Nanobody substitutions at the surface of a myomesin-3 domain

A tryptophan sits in a strand of an Ig-like C2-type domain of human myomesin-3, offering a broad aromatic ring to a binding partner. This domain is the target, and the starting binder is a 126-residue nanobody. All structures and binding effects described here are computed, not measured.

Target sequence: PYFERPLQWKVTEDCQVQLTCKVTNTKKETRFQWFFQRAEMPDGQYDPETGTGLLCIEELSKKDKGIYRAMVSDDRGEDDTILDLT

Starting nanobody sequence: EVQLQASGGGLVQAGGSLRLSCAASGRTSSILTSAWFRQAPGKEREFVTAISASGLLTSYTDSVKGRFTISRDNAKNTVYLEMNSLKPEDTAVYYCATDTTGDGFGVEDEDDYNYWGQGTQVTVSS

In silico complex, binder last:
């Protein structure tokens, strides 16, 4: 699997920052993981039907600044994408 | 409805500087992201830089990093592009654009912007 669209930021009405990405070449066993500052984030969303990863930060503060990573993997390999929010 | 007026373009020698302005009017409180795009003669329009409405987040295309700075003055509803160390390759019409919907995946795709200014010509002579 690999990222068709790397992590990017966006602003929406509800999210001062929304992080988005898109994965392709996935299969049933493919895993998707979100990380912030090297710690796994269970709160991030992933839709396996569309391959879309999404993380909403409603109010951006100092503690939300840092390095975000999305990782996708299965038995064929892995890929990641990183966004530095500073 | 949002209206955008870009200005500040001109002719400058390589190594010089220019400051572009994009003044917004109308429903300016709906603006979520503002961006600059540019189109050189015979080329497709390309992303240059974007800034969030809060001013806290910015992005730059690789070819302008370290030379261009985007900023905003919310009291004046105006976004600025400070261009330094200009190169002949920076010659283009520069367009400002805004996103008021938040649809799409990011800030670098021109299709994610629903309001556009007329553009201002920047010409950098060698």
């Amino acid at each position: 699997p690999y990222f068709e669209r790397p992590l990017q930021w966006k602003v929406t009405e509800d999210c001062q920052v929304q992080l988005t990405c898109k994965v392709t070449n996935t299969k049933k066993e493919t895993r998707f993981q979100w990380f912030f500052q090297r710690a796994e984030m269970p709160d991030g969303q992933y839709d396996p039907e569309t391959g879309t990863g999404l993380l909403c930060i409603e109010e951006l503060s100092k503690k939300d600044k840092g390095i975000y990573r999305a990782m996708v993997s299965d038995d064929r390999g892995e890929d990641d994408t990183i966004l530095d929010l500073t | 409805e949002v209206q955008l007026q870009a200005s500040g373009g001109g002719l400058v020698q390589a190594g010089g500087s220019l400051r572009l302005s994009c003044a917004a009017s109308g429903r300016t409180s709906s603006i979520l992201t503002s961006a600059w795009f540019r189109q050189a003669p015979g080329k497709e329009r390309e992303f240059v830089t974007a800034i969030s409405a809060s001013g806290l987040l910015t992005s730059y295309t690789d070819s302008v990093k370290g030379r261009f700075t985007i900023s905003r003055d919310n009291a004046k509803n105006t976004v600025y592009l400070e261009m330094n160390s200009l190169k002949p390759e920076d010659t283009a019409v520069y367009y400002c654009a805004t996103d008021t919907t938040g649809d799409g995946f990011g800030v670098e795709d021109e299709d994610d912007y629903n309001y556009w200014g007329q553009g201002t010509q920047v010409t950098v002579s060698s």

Numbering runs sequentially along each chain and follows no antibody scheme. The target's tryptophan is W9, flanked by Q8 and K10 and followed by a loop carrying V11, T12 and E13. The nanobody meets this surface with all three binding loops, CDR1, CDR2 and CDR3. Every substitution is in the nanobody, and each variant is built on and compared with the baseline, the best design so far.

In L32F/E108I, the CDR1 leucine being replaced rests on target V11 and T12, and the CDR3 glutamate grazes target Q8. Predicted engagement of the target intensifies, and the variant becomes the baseline. F32 also reaches target E13, while I108 lies against target P6 and Q8 and forms a backbone hydrogen bond with Q8. The added packing may outweigh contacts lost with target L60 and K10, but neither substitution can be credited alone.

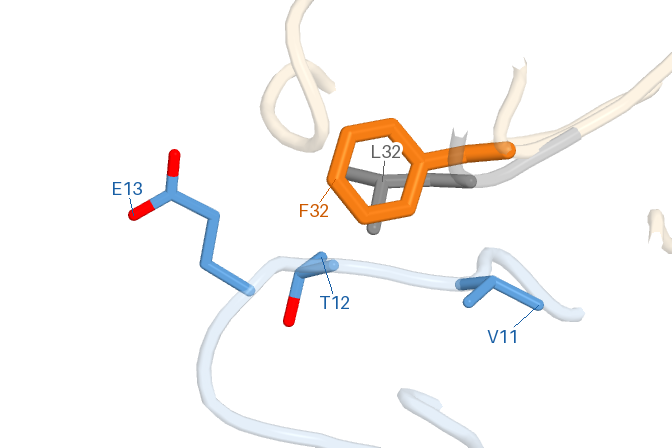
L32F beside target V11, T12 and E13, with the old side chain in gray, the new one in orange and target residues in blue. Throughout, dashed lines are the polar contacts of just the one model drawn; some don't hold up in repeat predictions, and the text doesn't count them.

L57W/G102L/D103Y replaces a CDR2 leucine lying on target W9 and V17, along with CDR3 residues that skim target V11 and T12 (G102) and K10 (D103). Engineered into the baseline, it greatly loosens predicted binding. The model finds no reliable arrangement for the complex. All three side chains grow, so crowding is a plausible cause.

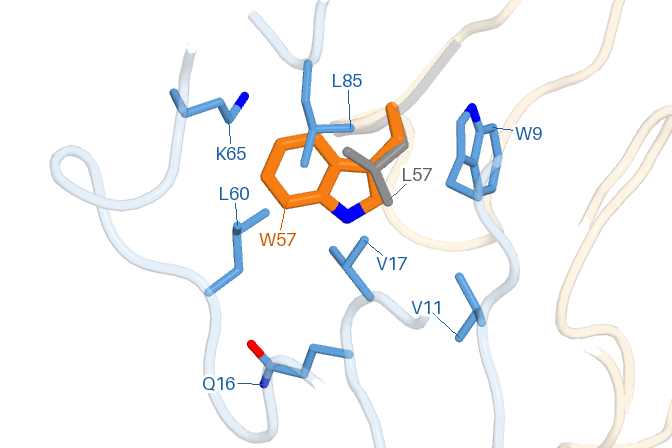
L57W, laid onto the earlier design's pose, near target W9, V17 and L60.

F105I removes a CDR3 ring that spans target R5, Q8, T20, C21 and K22. If it is made, the nanobody is expected to bind worse. Isoleucine keeps the backbone hydrogen bond to target T20 but packs only against R5. A short, branched side chain apparently cannot cover the same surface as a flat ring.

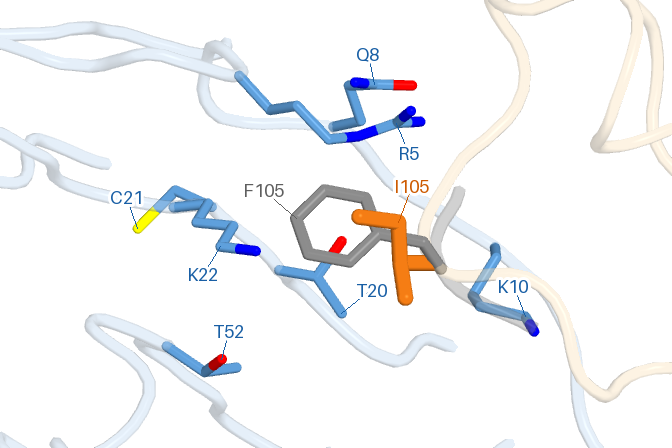
F105I with target R5, Q8, T20, C21 and K22.

G106Q adds a side chain where a CDR3 glycine only brushes target Q8, W9, K10 and T20. Predicted engagement intensifies greatly, and Q106 joins the baseline. The glutamine hydrogen-bonds to target R5 and T20 and to the backbone of P6 and T20, while resting on Q8. Its amide can both donate and accept hydrogen bonds, which probably lets it tie these neighboring segments to CDR3.

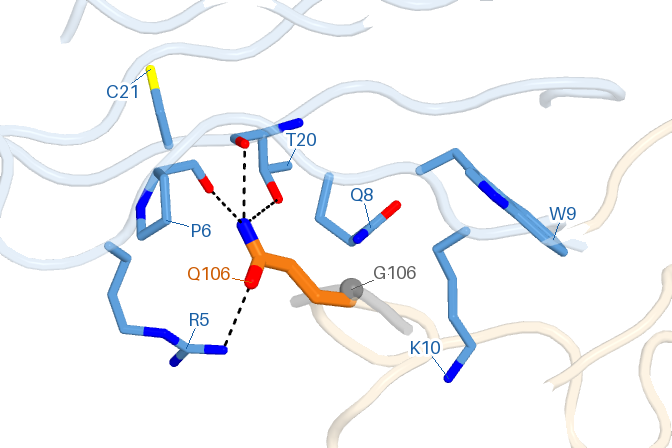
G106Q among target R5, P6, Q8 and T20.

F32L/V107P/I108L alters the ring on the target's V11–E13 loop, a valine whose backbone pairs with target W9, and the isoleucine on target Q8. Introduced into the baseline, it sharply loosens modelled binding, and no trustworthy complex emerges. Proline has no backbone NH and could disrupt the pairing, although its effect is not isolated.

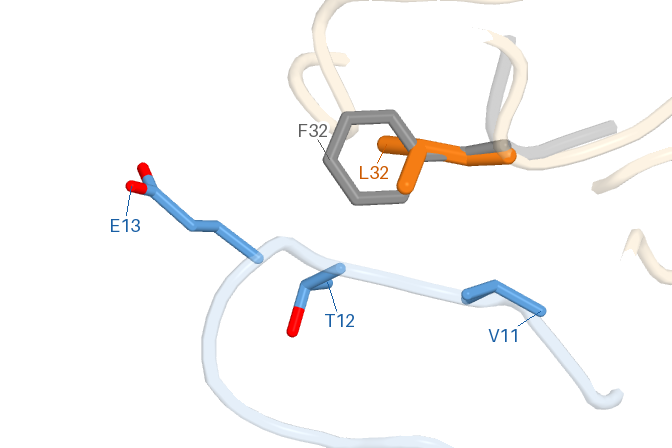
F32L beside target V11, T12 and E13.

D112Y replaces a CDR3 aspartate that forms a salt bridge with target K10. With this change, the nanobody is predicted to bind worse. Tyrosine lies against the lysine, but the salt bridge disappears, as does the one from nanobody D99. Leaving K10 without either acidic partner may explain the decline.

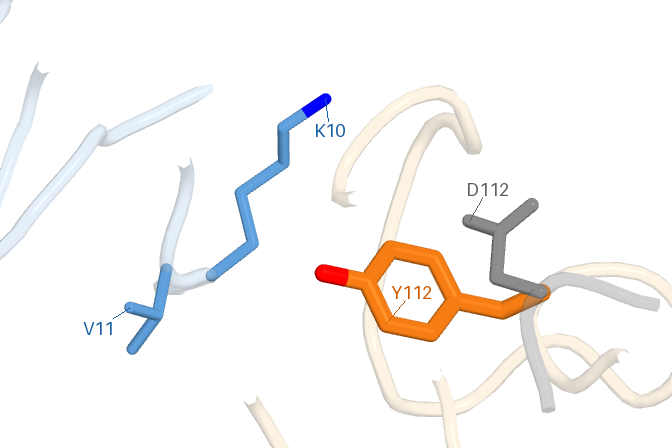
D112Y near target K10 and V11.

S59T/G102N changes a CDR2 serine that hydrogen-bonds to target Q8 and touches W9, and the glycine now paired with the backbone of target E13. Computed engagement wanes steeply. T59 scarcely reaches Q8 or W9. N102 makes its own hydrogen bonds to E13, but nanobody G104 and F105 lose theirs to target Q18, suggesting an unfavorable shift of CDR3.

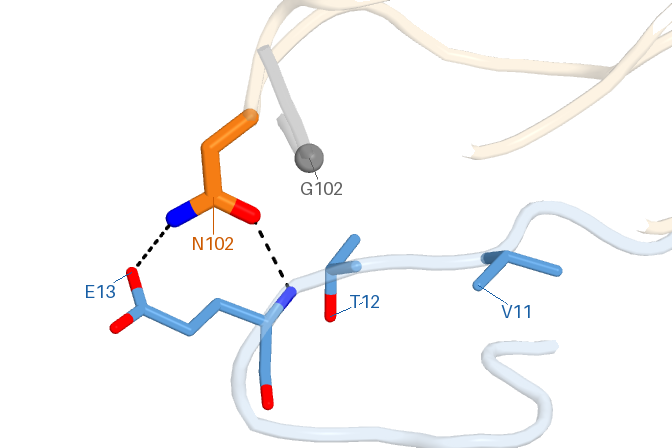
G102N beside target V11, T12 and E13.

F32L/V107I shrinks the residue on the target's V11–E13 loop and enlarges the valine that lies on target Q8 and W9. In the baseline, the pair greatly loosens predicted binding. L32 no longer reaches target E13. I107 touches target W9 and K10 but loses the backbone pairing with W9, and other CDR3 backbone bonds go too. The extra bulk may push the loop out of register.

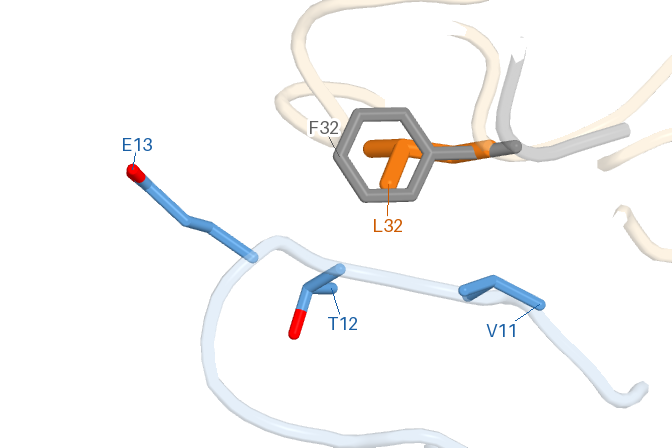
F32L against the target loop of V11, T12 and E13.

S52R/F105Y replaces a CDR2 serine touching target W9 and the ring now resting on target R5, T20, C21 and T52. If both changes are made, the nanobody is expected to bind far worse. No dependable pose is found. Either the long arginine or the added hydroxyl might be hard to accommodate.

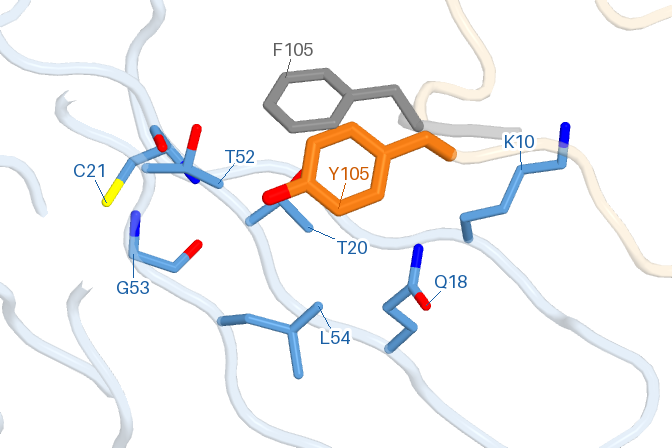
F105Y, laid onto the earlier design's pose, near target Q18, T20, C21 and T52.

L56Y/D103T changes a CDR2 leucine touching target L60 and an aspartate whose backbone bonds to target K10. Predicted engagement intensifies, and both substitutions enter the baseline. T103 keeps the backbone bond, while Y56 merely grazes target K65. These contacts do not explain the gain.

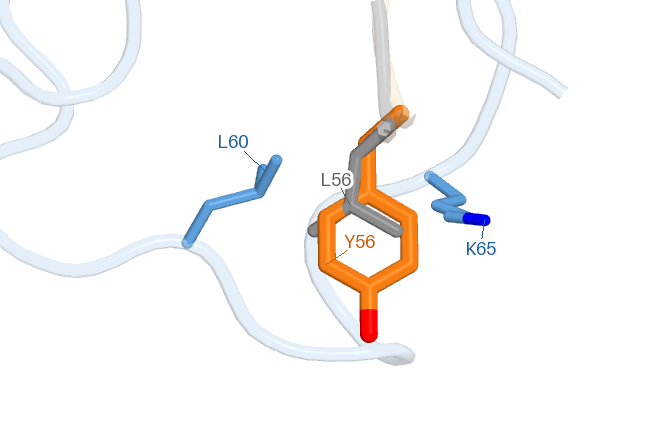
L56Y near target L60 and K65.

L57S/T58W/T103Y alters the leucine on target W9 and V17 and two threonines whose backbones bond to target W9 (T58) and K10 (T103). Built into the baseline, it severely loosens modelled binding, leaving no credible pose. Lost hydrophobic cover and added bulk could both contribute.

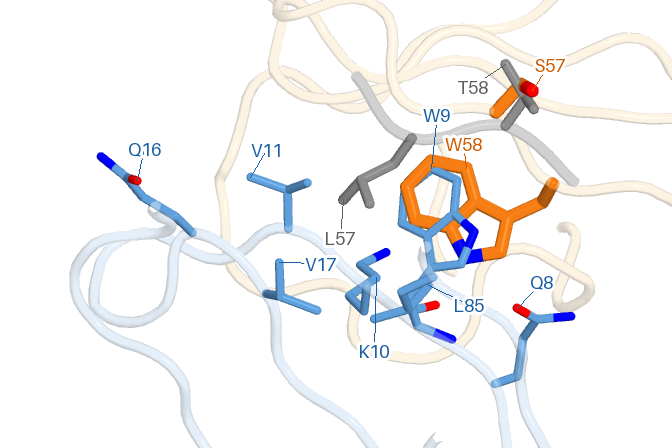
L57S and T58W, laid onto the earlier design's pose, near target W9, V11 and V17.

S59E replaces the serine that bonds to target Q8 and touches W9. If it is made, the nanobody is predicted to bind far worse. E59 touches W9 but makes no hydrogen bond, and nanobody Q106 loses a bond to target T20. In these surroundings, the glutamate seems to bring a charge to the interface without finding a polar partner.

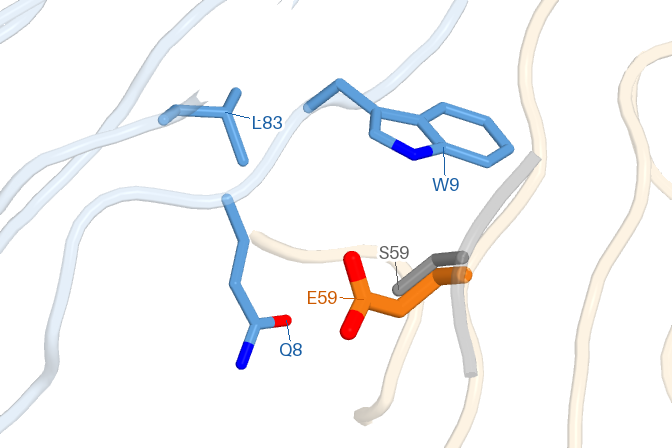
S59E near target Q8, W9 and L83.

T58N changes the CDR2 threonine whose backbone bonds to target W9. Predicted engagement persists essentially unchanged, and the baseline keeps T58. N58 barely meets W9, but nanobody S59 gains a hydrogen bond to it, perhaps in compensation.

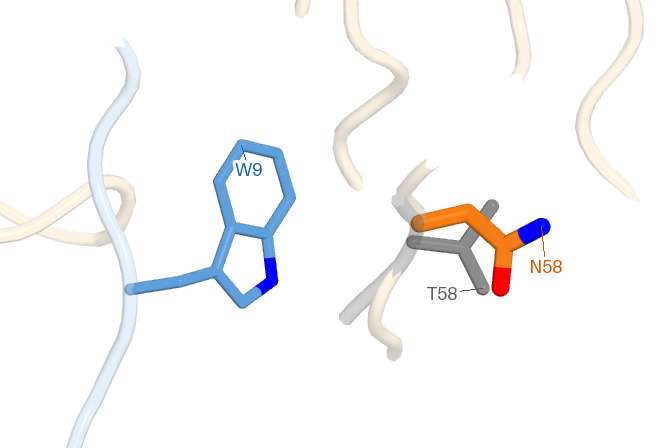
T58N beside target W9.

F32D/T103V replaces the ring on the target's V11–E13 loop and the threonine bonded through its backbone to target K10. Engineered into the baseline, it drastically loosens predicted binding, and the complex cannot be placed with confidence. Aspartate may be ill-suited to a spot beside nonpolar V11 and acidic E13, though the valine could share the blame.

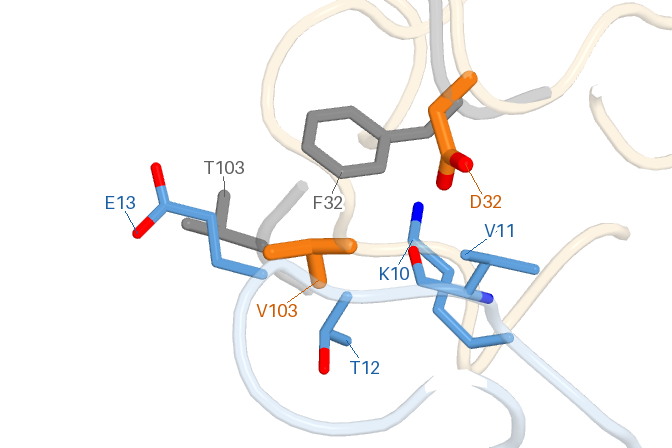
T103V and F32D, laid onto the earlier design's pose, near target K10, V11, T12 and E13.

S52A/S59E/D112S changes two serines on target W9, with S59 also bonded to Q8, and an aspartate salt-bridged to target K10. With all three changes, the nanobody is expected to bind better, and this becomes the baseline. A52 makes only slight contact, and S112 rests on K10, which keeps its salt bridge with nanobody D99. E59 now lies on target Q8 and W9 and hydrogen-bonds to W9, while nanobody Y56 gains target Q16 and L57 gains target L85. Since S59E alone is unfavorable, its companions may allow CDR2 to settle differently.

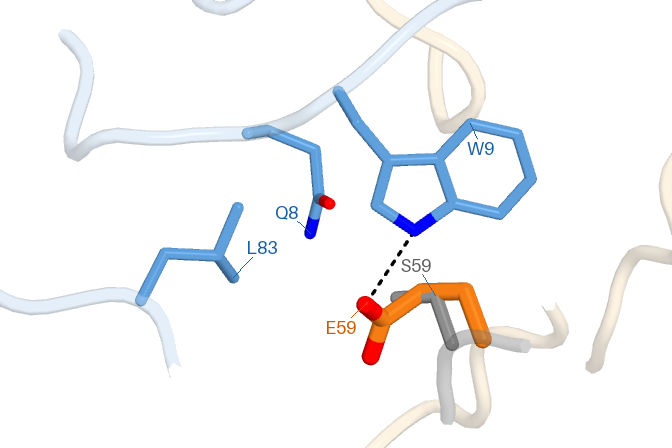
S59E with target Q8, W9 and L83.

I108V/D109E shortens the isoleucine on target Q8 and lengthens a CDR3 aspartate salt-bridged to target R5. Computed engagement wanes sharply. Both contacts survive, but nanobody Q106 loses its hydrogen bond to R5. Even conservative changes may therefore upset the geometry around this arginine.

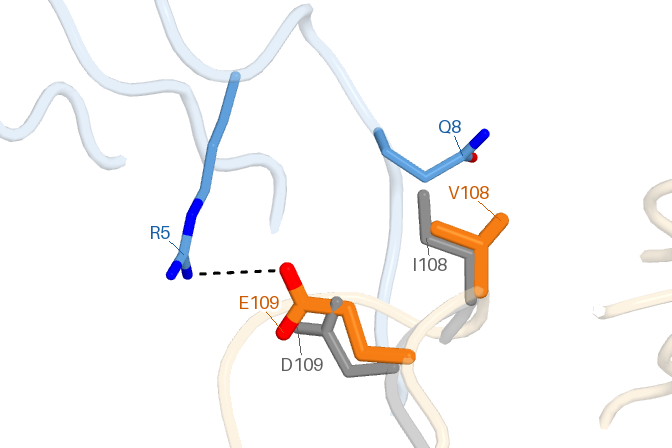
I108V and D109E near target R5 and Q8.

Y56Q/V107E replaces a tyrosine that now lies on target V11, Q16 and L60, and the valine on target Q8 and W9. Added to the baseline, it greatly loosens predicted binding. Q56 retains only target L60. E107 preserves the valine's contacts and adds a bond to the W9 backbone, but nanobody E59 loses its bond to W9. Reduced CDR2 contact and a new charge close to the tryptophan are both possible causes.

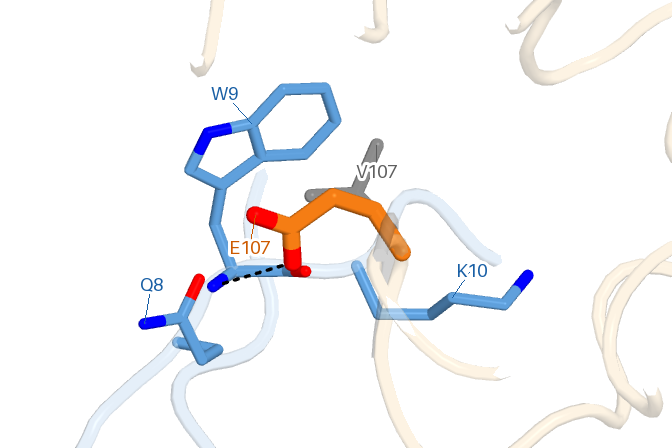
V107E beside target Q8, W9 and K10.

G104Y/D109G alters a CDR3 glycine skimming target K10 and Q18, and the aspartate paired with target R5. If it is made, the nanobody is expected to bind far worse. No convincing pose results. The variant removes a charge partner and adds a large ring, and either might be responsible.

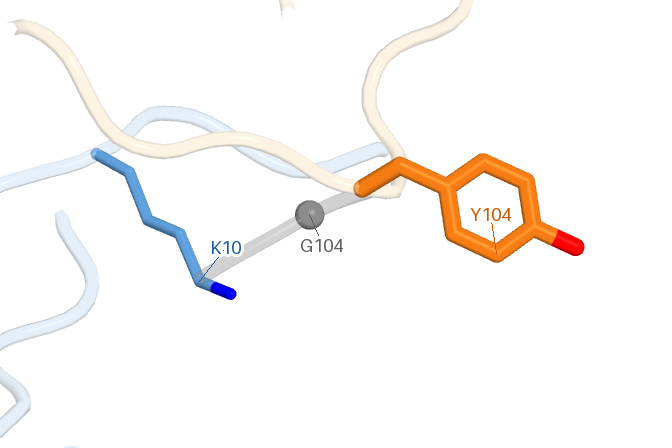
G104Y, laid onto the earlier design's pose, near target K10.

F32L/T58S changes the ring on the target's V11–E13 loop and a threonine that now hardly touches target W9. Predicted engagement persists about unchanged, so the baseline stands. L32 gives up target E13, and S58 remains peripheral. Leucine thus appears tolerable at position 32, which suggests that the earlier losses involving F32L owe more to the accompanying substitutions.

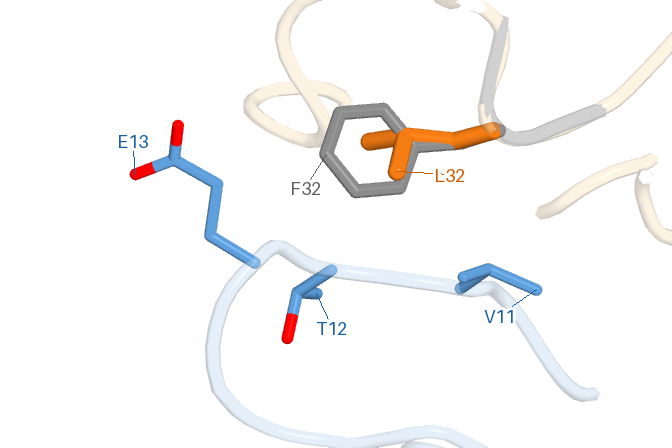
F32L next to target V11, T12 and E13.

The best design overall carries L32F/S52A/L56Y/S59E/D103T/G106Q/E108I/D112S. It is predicted to bind far better than the starting nanobody, with a confidently modelled interface.

Final nanobody sequence: EVQLQASGGGLVQAGGSLRLSCAASGRTSSIFTSAWFRQAPGKEREFVTAIAASGYLTEYTDSVKGRFTISRDNAKNTVYLEMNSLKPEDTAVYYCATDTTGTGFQVIDEDSYNYWGQGTQVTVSS

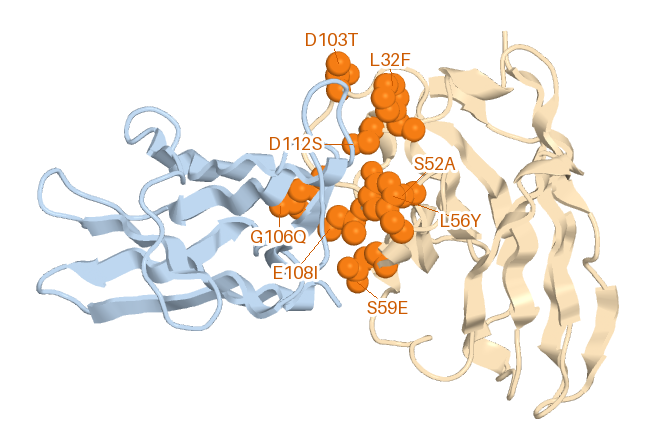
The final complex, with the target in pale blue, the nanobody in pale orange and side chains that differ from the start as orange spheres.

The predictions favor a binder that encloses target W9 and follows the backbone of its strand. Nanobody L57 and V107 supply nonpolar cover of moderate size, with V107 also pairing with the W9 backbone. The clearest individual preferences are glutamine at 106, bonding to target R5, P6 and T20, and phenylalanine at 105, spread over target R5, T20 and C21. Acidic D99 and D109 meet target K10 and R5. Around this core, the favored design has phenylalanine at 32, where leucine also seems to serve, along with tyrosine at 56 and isoleucine at 108. Position 58 tolerates small polar residues, whereas glutamate at 59 is favored only in combination with A52 and S112.

The predictions disfavor isoleucine at 105 and tyrosine at 112. On the weaker evidence of combined substitutions, they also argue against enlarging G102 or G104, placing large side chains at 52, 57 or 103, putting an acid at 32, and replacing V107 or D109.